# Antibody mutations at the interface with a Rap1a immunity protein

The target is a Rap1a immunity protein domain-containing protein from Enterobacterales. Its site combines a helical face, neighbouring loops and the C-terminal tail.

Target sequence: MNAKYISCALFFSFLLPAEAKFYDGQQLYQYAQEYKKAEQGGRSKPGNQLQTGVFIGYVASVIDAYGDEGAQVFCQPNGRLQTYADVVYKYLNDNPNQRVNSAESLVIAAMQESFRCKEPPKWMSNK

Starting antibody Fv: VH: QVQLVQSGAEVKKPGASVKVSCKAFGYNFTDYVIHWVRQAPGQGLEWVGWINIENGKTNYAQKFQGRVTMTRDTSISTAYMELSRLRSDDTAVYYCARMEYDSLSFDIWGQGTMVTVSS VL: DIQMTQSPSSVSASVGDRVTIACRASESVIHLLNWYQQRPGKAPQLLIYAAFTLESGVPSRFSGSGSGTDFTLTINSLQPEDFATYYCQQAHGPRFTFGGGTKLEIK

Modelled complex:
Amino acid sequence: MNAKYISCALFFSFLLPAEAKFYDGQQLYQYAQEYKKAEQGGRSKPGNQLQTGVFIGYVASVIDAYGDEGAQVFCQPNGRLQTYADVVYKYLNDNPNQRVNSAESLVIAAMQESFRCKEPPKWMSNK
Amino acid sequence: QVQLVQSGAEVKKPGASVKVSCKAFGYNFTDYVIHWVRQAPGQGLEWVGWINIENGKTNYAQKFQGRVTMTRDTSISTAYMELSRLRSDDTAVYYCARMEYDSLSFDIWGQGTMVTVSS
Amino acid sequence: DIQMTQSPSSVSASVGDRVTIACRASESVIHLLNWYQQRPGKAPQLLIYAAFTLESGVPSRFSGSGSGTDFTLTINSLQPEDFATYYCQQAHGPRFTFGGGTKLEIK
């Protein structure tokens, strides 16, 4: 990086954006469809079983980071991970135009739509 | 109908203290966090701190530690910000703002209180 | 504390133009990034929250994008009422911080 020659505007042009997320909404939706087939008792190829696991694990990870025990951008009630996976599937299914966005953003949006917060984040209350 | 109404403008000398009030209307005051934000003339927004109205817990920006105190009186739905040992560079409009929990954003702002510090 | 850097500090544009404003955080704020509009002599107003979600009543010509450290606000087809100052603000906490602001002026 030849920083001495970069103005503020050119400096931003040479600063790459944060690395792209591994998944966008289209790929996450493909995994969510495999999850739904498995839930309905459908037959899965070995690779499809992996895709179901990726979907569920991805949703769980986002909820851990941003949900009630994390950053608290949404406030899920106590419940099963399958309930939240179904919420995310429905959101992806109903919003095809948004699948160009990152998978992380879409899981957050799905959870925000269904689970609005009624209290401030725990780090403002207890800690 | 939901609004925050702040106390009137203040003129202070260096070394004095100022206490700005912020009265809430139209919502349940104890259910929200109040933030304080200031803006020097011609300058940008500067976050001062927050107070959790329910329990009184606070957090202040590092530059105001030891000089700012945020309190509230839930019986009159009013939050306060007190800034001590005033300097000329504390001259600013001071805003209170309510934090929306879903967004962690400031959805309702008071009208602002001008505090002028001059000798 | 997380420092927020906005660019440009000012921009001149005409009605109908597309404008993009950048905001960079010194460390990841995930999607906890808000945008405010401030018209002269007025308190700021919330425009976008969670990096990309429009507040109720905000026109669709506004959009936000980004995550982690790099965020943008885009205004398509500028209208006369859009000439104001725009601030980003991280909500990662526990201490919040604003960007320095971007003044959007009529050319």
């Amino acid at each position: 990086m030849n920083a001495k020659y970069i103005s503020c505007a050119l400096f931003f042009s040479f600063l790459l954006p944060a690395e792209a997320k591994f998944y966008d909404g289209q790929q996450l939706y493909q995994y969510a469809q495999e999850y739904k087939k498995a839930e309905q008792g459908g037959r899965s190829k070995p690779g499809n079983q992996l895709q179901t696991g990726v979907f569920i694990g991805y949703v769980a990870s986002v909820i851990d980071a941003y949900g009630d025990e994390g950053a608290q951008v949404f406030c899920q009630p106590n419940g099963r991970l399958q309930t939240y996976a179904d919420v995310v599937y429905k959101y992806l299914n109903d919003n095809p135009n948004q699948r160009v966005n990152s998978a992380e953003s879409l899981v957050i949006a799905a959870m925000q739509e269904s689970f609005r917060c009624k209290e401030p984040p725990k780090w403002m209350s207890n800690k | 109908q939901v609004q925050l109404v702040q106390s009137g403008a203040e003129v202070k000398k260096p070394g004095a203290s100022v206490k700005v009030s912020c009265k809430a209307f139209g919502y349940n005051f104890t259910d929200y966090v109040i933030h304080w934000v200031r803006q020097a003339p011609g300058q940008g927004l500067e976050w001062v701190g927050w107070i959790n109205i329910e329990n009184g817990k606070t957090n202040y920006a590092q530059k105001f530690q030891g000089r700012v105190t945020m309190t509230r009186d839930t019986s009159i739905s009013t939050a306060y910000m007190e800034l001590s040992r005033l300097r000329s560079d504390d001259t600013a409009v001071y805003y209170c703002a309510r934090m929306e929990y879903d967004s962690l954003s400031f959805d309702i702002w008071g009208q602002g209180t001008m505090v002028t510090v001059s000798s | 504390d997380i420092q927020m850097t906005q660019s440009p500090s000012s921009v001149s544009a005409s009605v109908g133009d597309r404008v993009t404003i950048a905001c960079r955080a010194s460390e990841s704020v995930i999607h906890l990034l808000n945008w405010y509009q401030q018209r002269p002599g007025k308190a700021p107003q919330l425009l976008i929250y969670a990096a990309f979600t429009l507040e109720s009543g905000v026109p669709s010509r506004f959009s936000g994008s980004g995550s982690g450290t790099d965020f943008t606000l885009t205004i398509n087809s500028l209208q006369p009422e859009d000439f104001a100052t725009y601030y980003c603000q991280q909500a990662h906490g526990p201490r919040f911080t604003f960007g320095g602001g971007t003044k959007l002026e009529i050319k």

Numbering is sequential along each chain. Antibody residues are labelled heavy or light, and unlabelled residues are the target's. Every structure and binding outcome here is computed, with nothing measured experimentally.

Initially, the heavy chain lies along the tail from Arg116 to Lys127. The light chain meets Tyr66, Val73, the helix around Ser105, and Trp123 and Met124.

## Heavy Asn101

Asparagine in place of heavy Tyr101, in CDR-H3, is predicted to be beneficial and is carried forward. The tyrosine rests against Cys117 through Pro120. Asparagine keeps most of that contact and hydrogen-bonds to the Lys118 backbone, suggesting that a compact polar side chain suits this stretch.

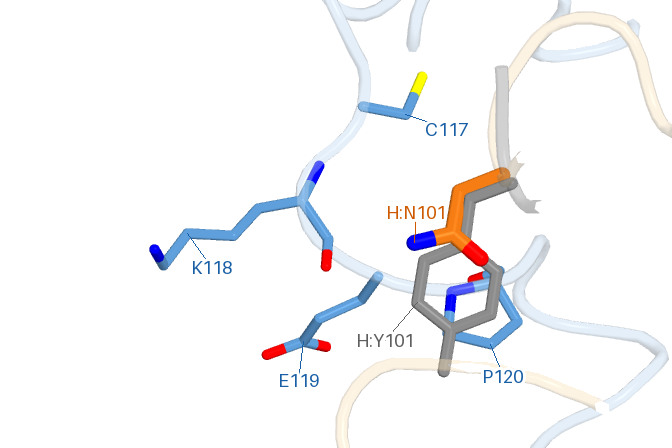
Asparagine (orange) in place of heavy Tyr101 (gray), with target Cys117 through Pro120 (blue). Here and below, any dashes link polar atoms that lie close in one sampled model; only those that persist from model to model count as bonds in the text.

## Heavy Lys54, Asn57 and Ser102; light Ser52

Lysine, asparagine and serine in place of heavy Glu54, Lys57 and Asp102, with serine in place of light Phe52, are together predicted to be neutral and are not kept. Heavy Lys54 gains a salt bridge to Glu119, but heavy Ser102 gives up one to Arg116, and light Ser52 loses the ring's packing against the helix. Gains and losses may cancel.

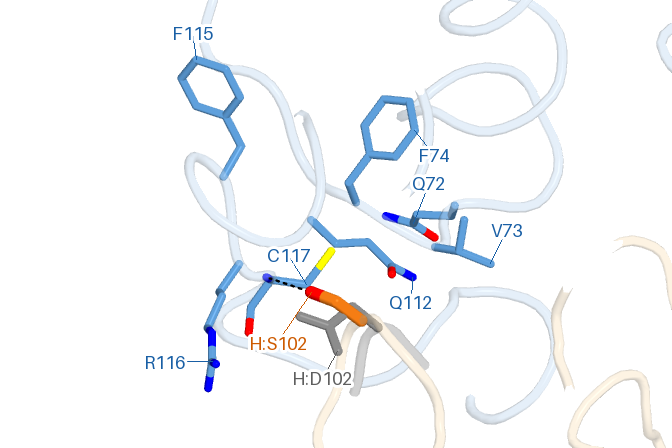
Serine in place of heavy Asp102, with target Gln112, Arg116 and Cys117.

## Heavy Tyr104

Tyrosine in place of heavy Leu104, in CDR-H3, is level with the best design so far by the score and is set aside. Leucine contacts only Pro121. Tyrosine also reaches Val73 and Trp123 and hydrogen-bonds to the Ala71 and Gln72 backbone, yet these extra contacts bring no clear gain.

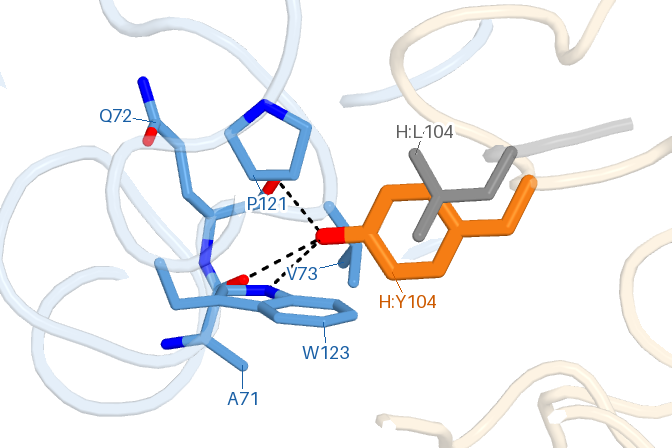
Tyrosine in place of heavy Leu104, with target Ala71, Gln72, Pro121 and Trp123.

## Heavy Asp55, Asn57 and Tyr104; light Lys93

Aspartate, asparagine and tyrosine in place of heavy Asn55, Lys57 and Leu104, with lysine in place of light Gly93, give a better predicted binder, now the best design so far. In CDR-H2, heavy Asp55 gains hydrogen bonding to Asn126. Heavy Asn57 lies along Met124 to Asn126, bonding to the backbone of Met124 instead of Trp123. Heavy Tyr104 and light Lys93 both press against Trp123. A closer hold on the tail may explain the gain, though no single mutation can be credited.

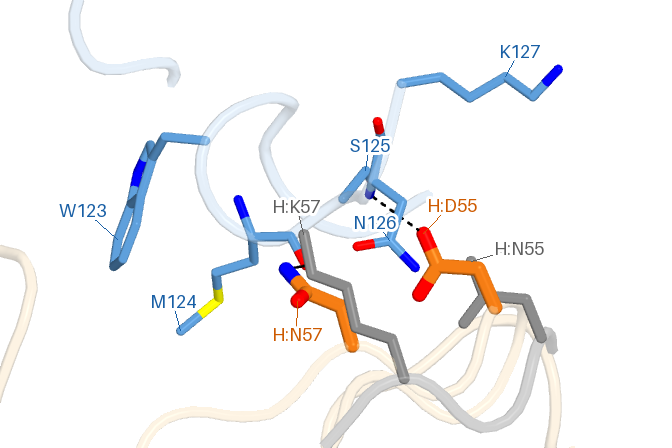
Aspartate and asparagine in place of heavy Asn55 and Lys57, with target Trp123 through Lys127.

## Heavy Lys54 and Phe102; light Asp29 and Glu94

With lysine and phenylalanine in place of heavy Glu54 and Asp102, and aspartate and glutamate in place of light Val29 and Pro94, the variant is more likely to bind, by the model. All four mutations are kept. The charge reversal at heavy 54 creates a salt bridge to Glu119. Heavy Phe102 trades the Arg116 salt bridge for packing against Arg116 and Gln112, and its backbone bonds to Gln112. Light Glu94 settles against Trp123, while light Asp29 only grazes Tyr66. Their separate contributions are unresolved.

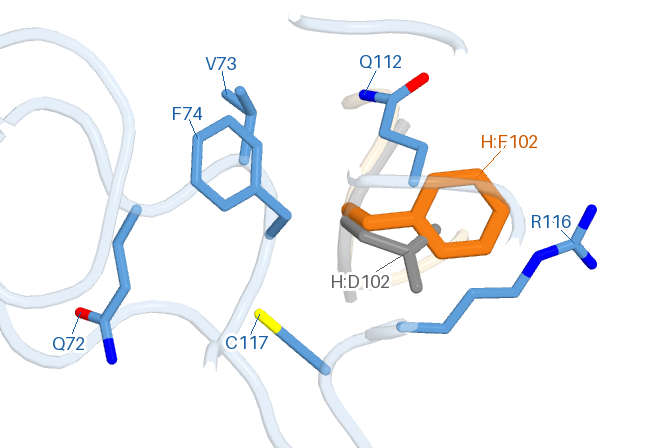
Phenylalanine in place of heavy Asp102, with target Gln112, Arg116 and Cys117.

## Heavy Arg54, Tyr55 and Tyr101; light Ser49

Arginine, tyrosine and tyrosine in place of heavy Lys54, Asp55 and Asn101, with serine in place of light Tyr49, are predicted to be strongly deleterious and are dropped. Arginine, although positive, does not maintain the Glu119 salt bridge. Hydrogen bonds to Asn126, Lys118 and Arg116 also disappear, so the decline plausibly reflects polar losses all along the tail.

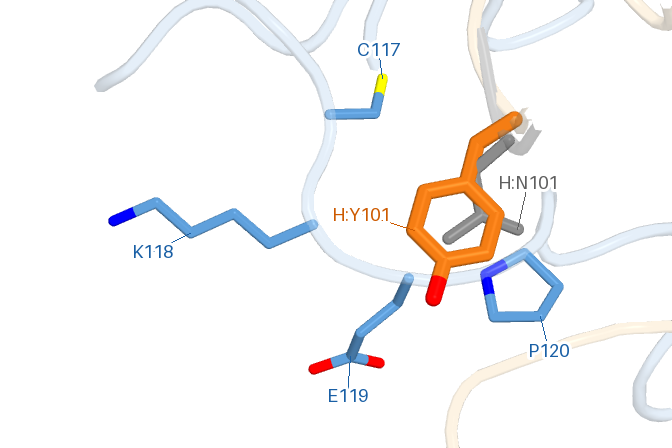
Tyrosine in place of heavy Asn101, with target Cys117 through Pro120 and the old binder overlaid on the new pose.

## Heavy Ile99

Isoleucine in place of heavy Met99, in CDR-H3, makes a poorer predicted binder, so methionine stays. Methionine packs against Met124, whereas isoleucine finds no consistent partner, probably because its shorter, branched side chain lacks the reach. Hydrogen bonds from heavy Tyr104 to Trp123 and light His31 to Glu104 are also lost.

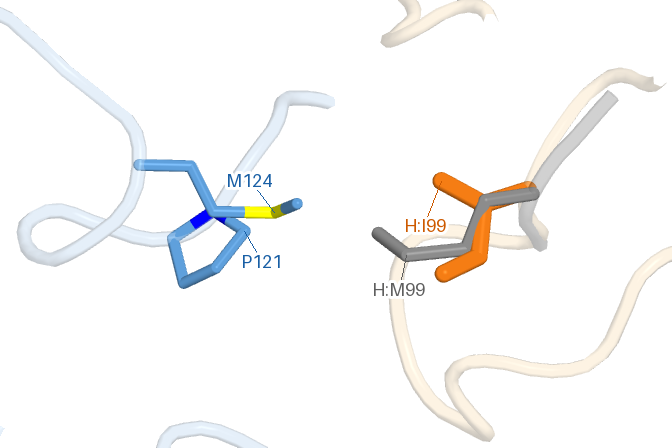
Isoleucine in place of heavy Met99, with target Pro121 and Met124.

## Heavy Lys50 and His55; light Trp29 and Met52

Lysine and histidine in place of heavy Trp50 and Asp55, with tryptophan and methionine in place of light Asp29 and Phe52, are predicted to be neutral and are not adopted. Contact with Met124 thins in CDR-H2, the Asn126 bonds go, and light Met52 covers less of the helix. New packing of light Trp29 against Trp123 may compensate.

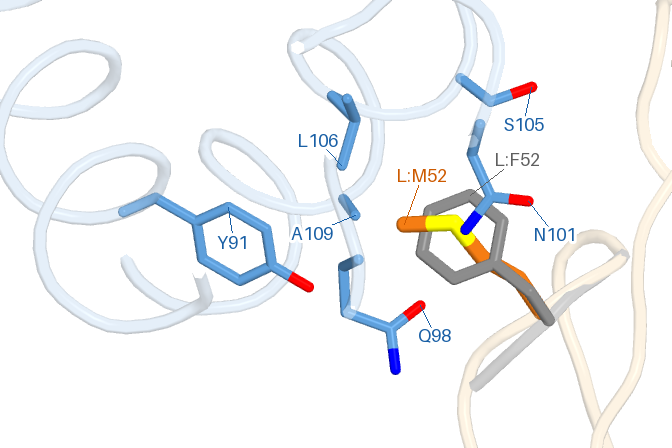
Methionine in place of light Phe52, with target Gln98, Asn101, Ser105 and Leu106.

## Heavy Arg54, Tyr57, Tyr101 and Met104

The variant with arginine, tyrosine, tyrosine and methionine in place of heavy Lys54, Asn57, Asn101 and Tyr104 is far inferior by the score and is discarded. It loses the Glu119 salt bridge and the bond from heavy 57 to Met124. Methionine, lacking tyrosine's hydroxyl, makes no bond to Ala71 or Trp123. Heavy Tyr101 does bond to the Lys118 backbone here, so that bond alone is not enough.

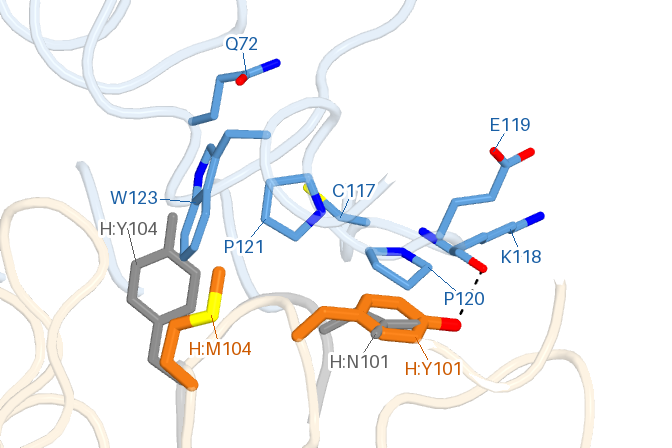
Tyrosine and methionine in place of heavy Asn101 and Tyr104, with target Lys118, Pro121 and Trp123.

## Heavy Asn32, Pro55 and Tyr102; light Ile29

Asparagine, proline and tyrosine in place of heavy Tyr32, Asp55 and Phe102, with isoleucine in place of light Asp29, leave the antibody less likely to bind, by the model, and are not kept. Proline has neither a backbone NH nor a polar side chain, and the Asn126 bonds vanish. Heavy Tyr102 leaves Gln112 and Arg116 for Asp68 and the Gln72 to Cys75 stretch. Either change could contribute, while the other two positions hardly meet the target.

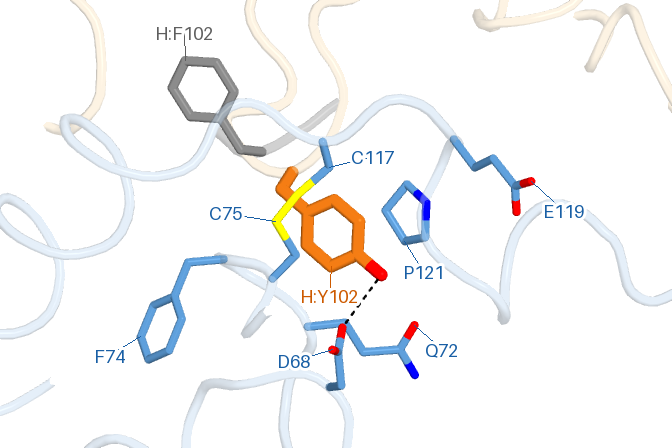
Tyrosine in place of heavy Phe102, with target Asp68, Gln72, Phe74 and Cys75.

## Heavy Asp57, Tyr101 and Arg104; light Thr32

Aspartate, tyrosine and arginine in place of heavy Asn57, Asn101 and Tyr104, with threonine in place of light Leu32, yield a much poorer predicted binder, which is dropped. The replaced residues hold the tail backbone, Ala71 and Val73. The variant cannot be placed reliably on the target, so no new contacts are available to explain the result.

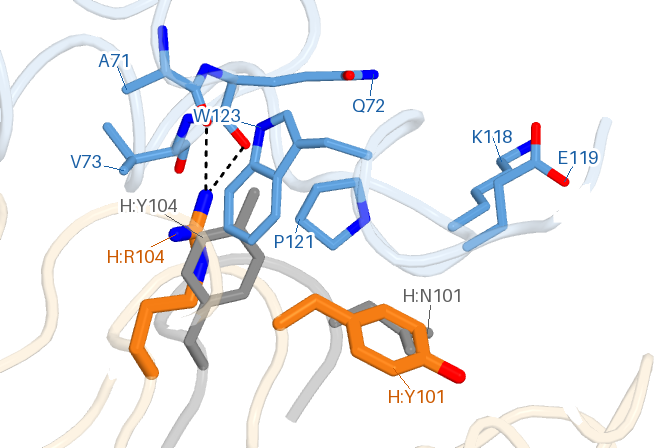
Tyrosine and arginine in place of heavy Asn101 and Tyr104, with target Val73, Lys118 and Trp123.

## Heavy Glu54, Asn55, Tyr101 and Leu104

Restoring glutamate, asparagine, tyrosine and leucine in place of heavy Lys54, Asp55, Asn101 and Tyr104 is predicted to be strongly deleterious, and the best design so far stands. Glutamate cannot form a salt bridge with Glu119, the Asn126 and Lys118 bonds disappear, and leucine only brushes Val73, Pro121 and Trp123. These positions appear to matter as a group.

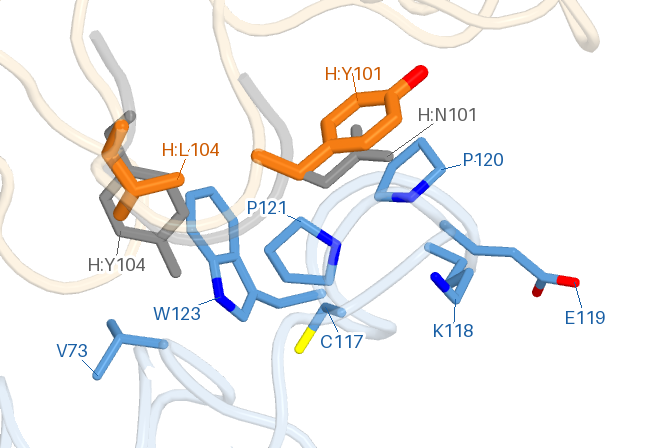
Tyrosine and leucine in place of heavy Asn101 and Tyr104, with target Val73, Lys118, Pro121 and Trp123.

## Heavy Tyr50 and Gln99; light Met52 and Gly94

Tyrosine and glutamine in place of heavy Trp50 and Met99, with methionine and glycine in place of light Phe52 and Glu94, give a comparable predicted binder and are not adopted. Both new heavy residues still pack against Met124, and glutamine's unbranched shape fits the idea that reach matters at heavy 99. Reduced light-chain contact with the helix and Trp123 seems tolerated in this combination.

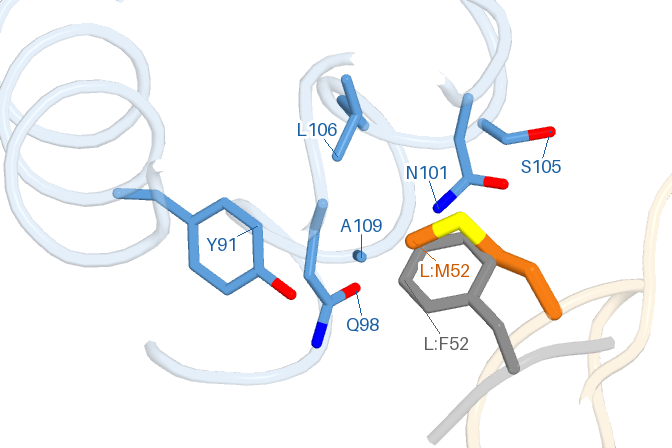
Methionine in place of light Phe52, with target Asn101, Ser105, Leu106 and Ala109.

## Light Ile49

Isoleucine in place of light Tyr49, a framework residue, is predicted to be neutral, and tyrosine stays. The hydrogen bond to Arg116 is lost and isoleucine makes no lasting contact, suggesting that this bond contributes little.

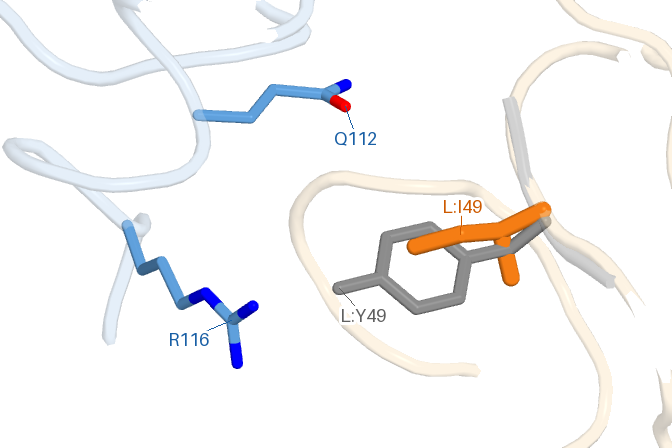
Isoleucine in place of light Tyr49, with target Gln112 and Arg116.

## The final design and what the predictions favor

The best design overall carries heavy Lys54, Asp55, Asn57, Asn101, Phe102 and Tyr104, with light Asp29, Lys93 and Glu94. It is far superior to the start by the score, and its interface is predicted with moderate confidence.

Final sequence: VH: QVQLVQSGAEVKKPGASVKVSCKAFGYNFTDYVIHWVRQAPGQGLEWVGWINIKDGNTNYAQKFQGRVTMTRDTSISTAYMELSRLRSDDTAVYYCARMENFSYSFDIWGQGTMVTVSS VL: DIQMTQSPSSVSASVGDRVTIACRASESDIHLLNWYQQRPGKAPQLLIYAAFTLESGVPSRFSGSGSGTDFTLTINSLQPEDFATYYCQQAHKERFTFGGGTKLEIK

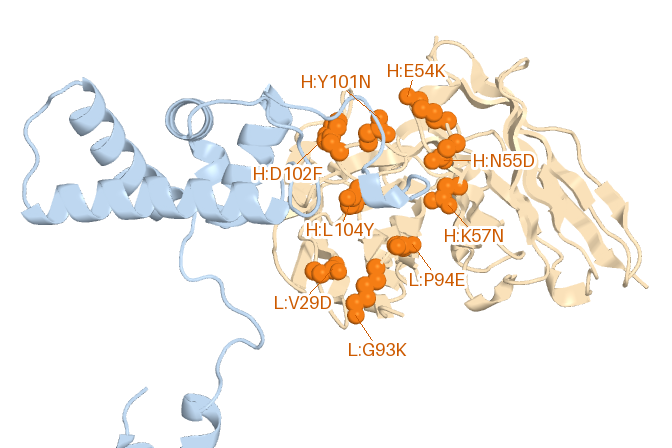
The final complex, with the target pale blue, the binder pale orange and side chains that differ from the start as orange spheres.

The predictions favor a binder that follows the target's tail and hydrogen-bonds to its backbone through short polar side chains: asparagine at heavy 101 and 57, and aspartate at heavy 55. They also favor lysine at heavy 54 opposite Glu119, phenylalanine at heavy 102 against Gln112 and Arg116, and tyrosine at heavy 104 among Val73, Pro121 and Trp123. Only heavy Asn101 shows a benefit alone, and the others are supported in combination. Met124 appears best served by a long, unbranched side chain at heavy 99.

The predictions disfavor isoleucine at heavy 99 and combinations that strip polar contacts from the tail, especially those with tyrosine at heavy 101, which is present in every large decline. Light 49 and, within the combinations tried, heavy 50 and light 52 appear more tolerant of change.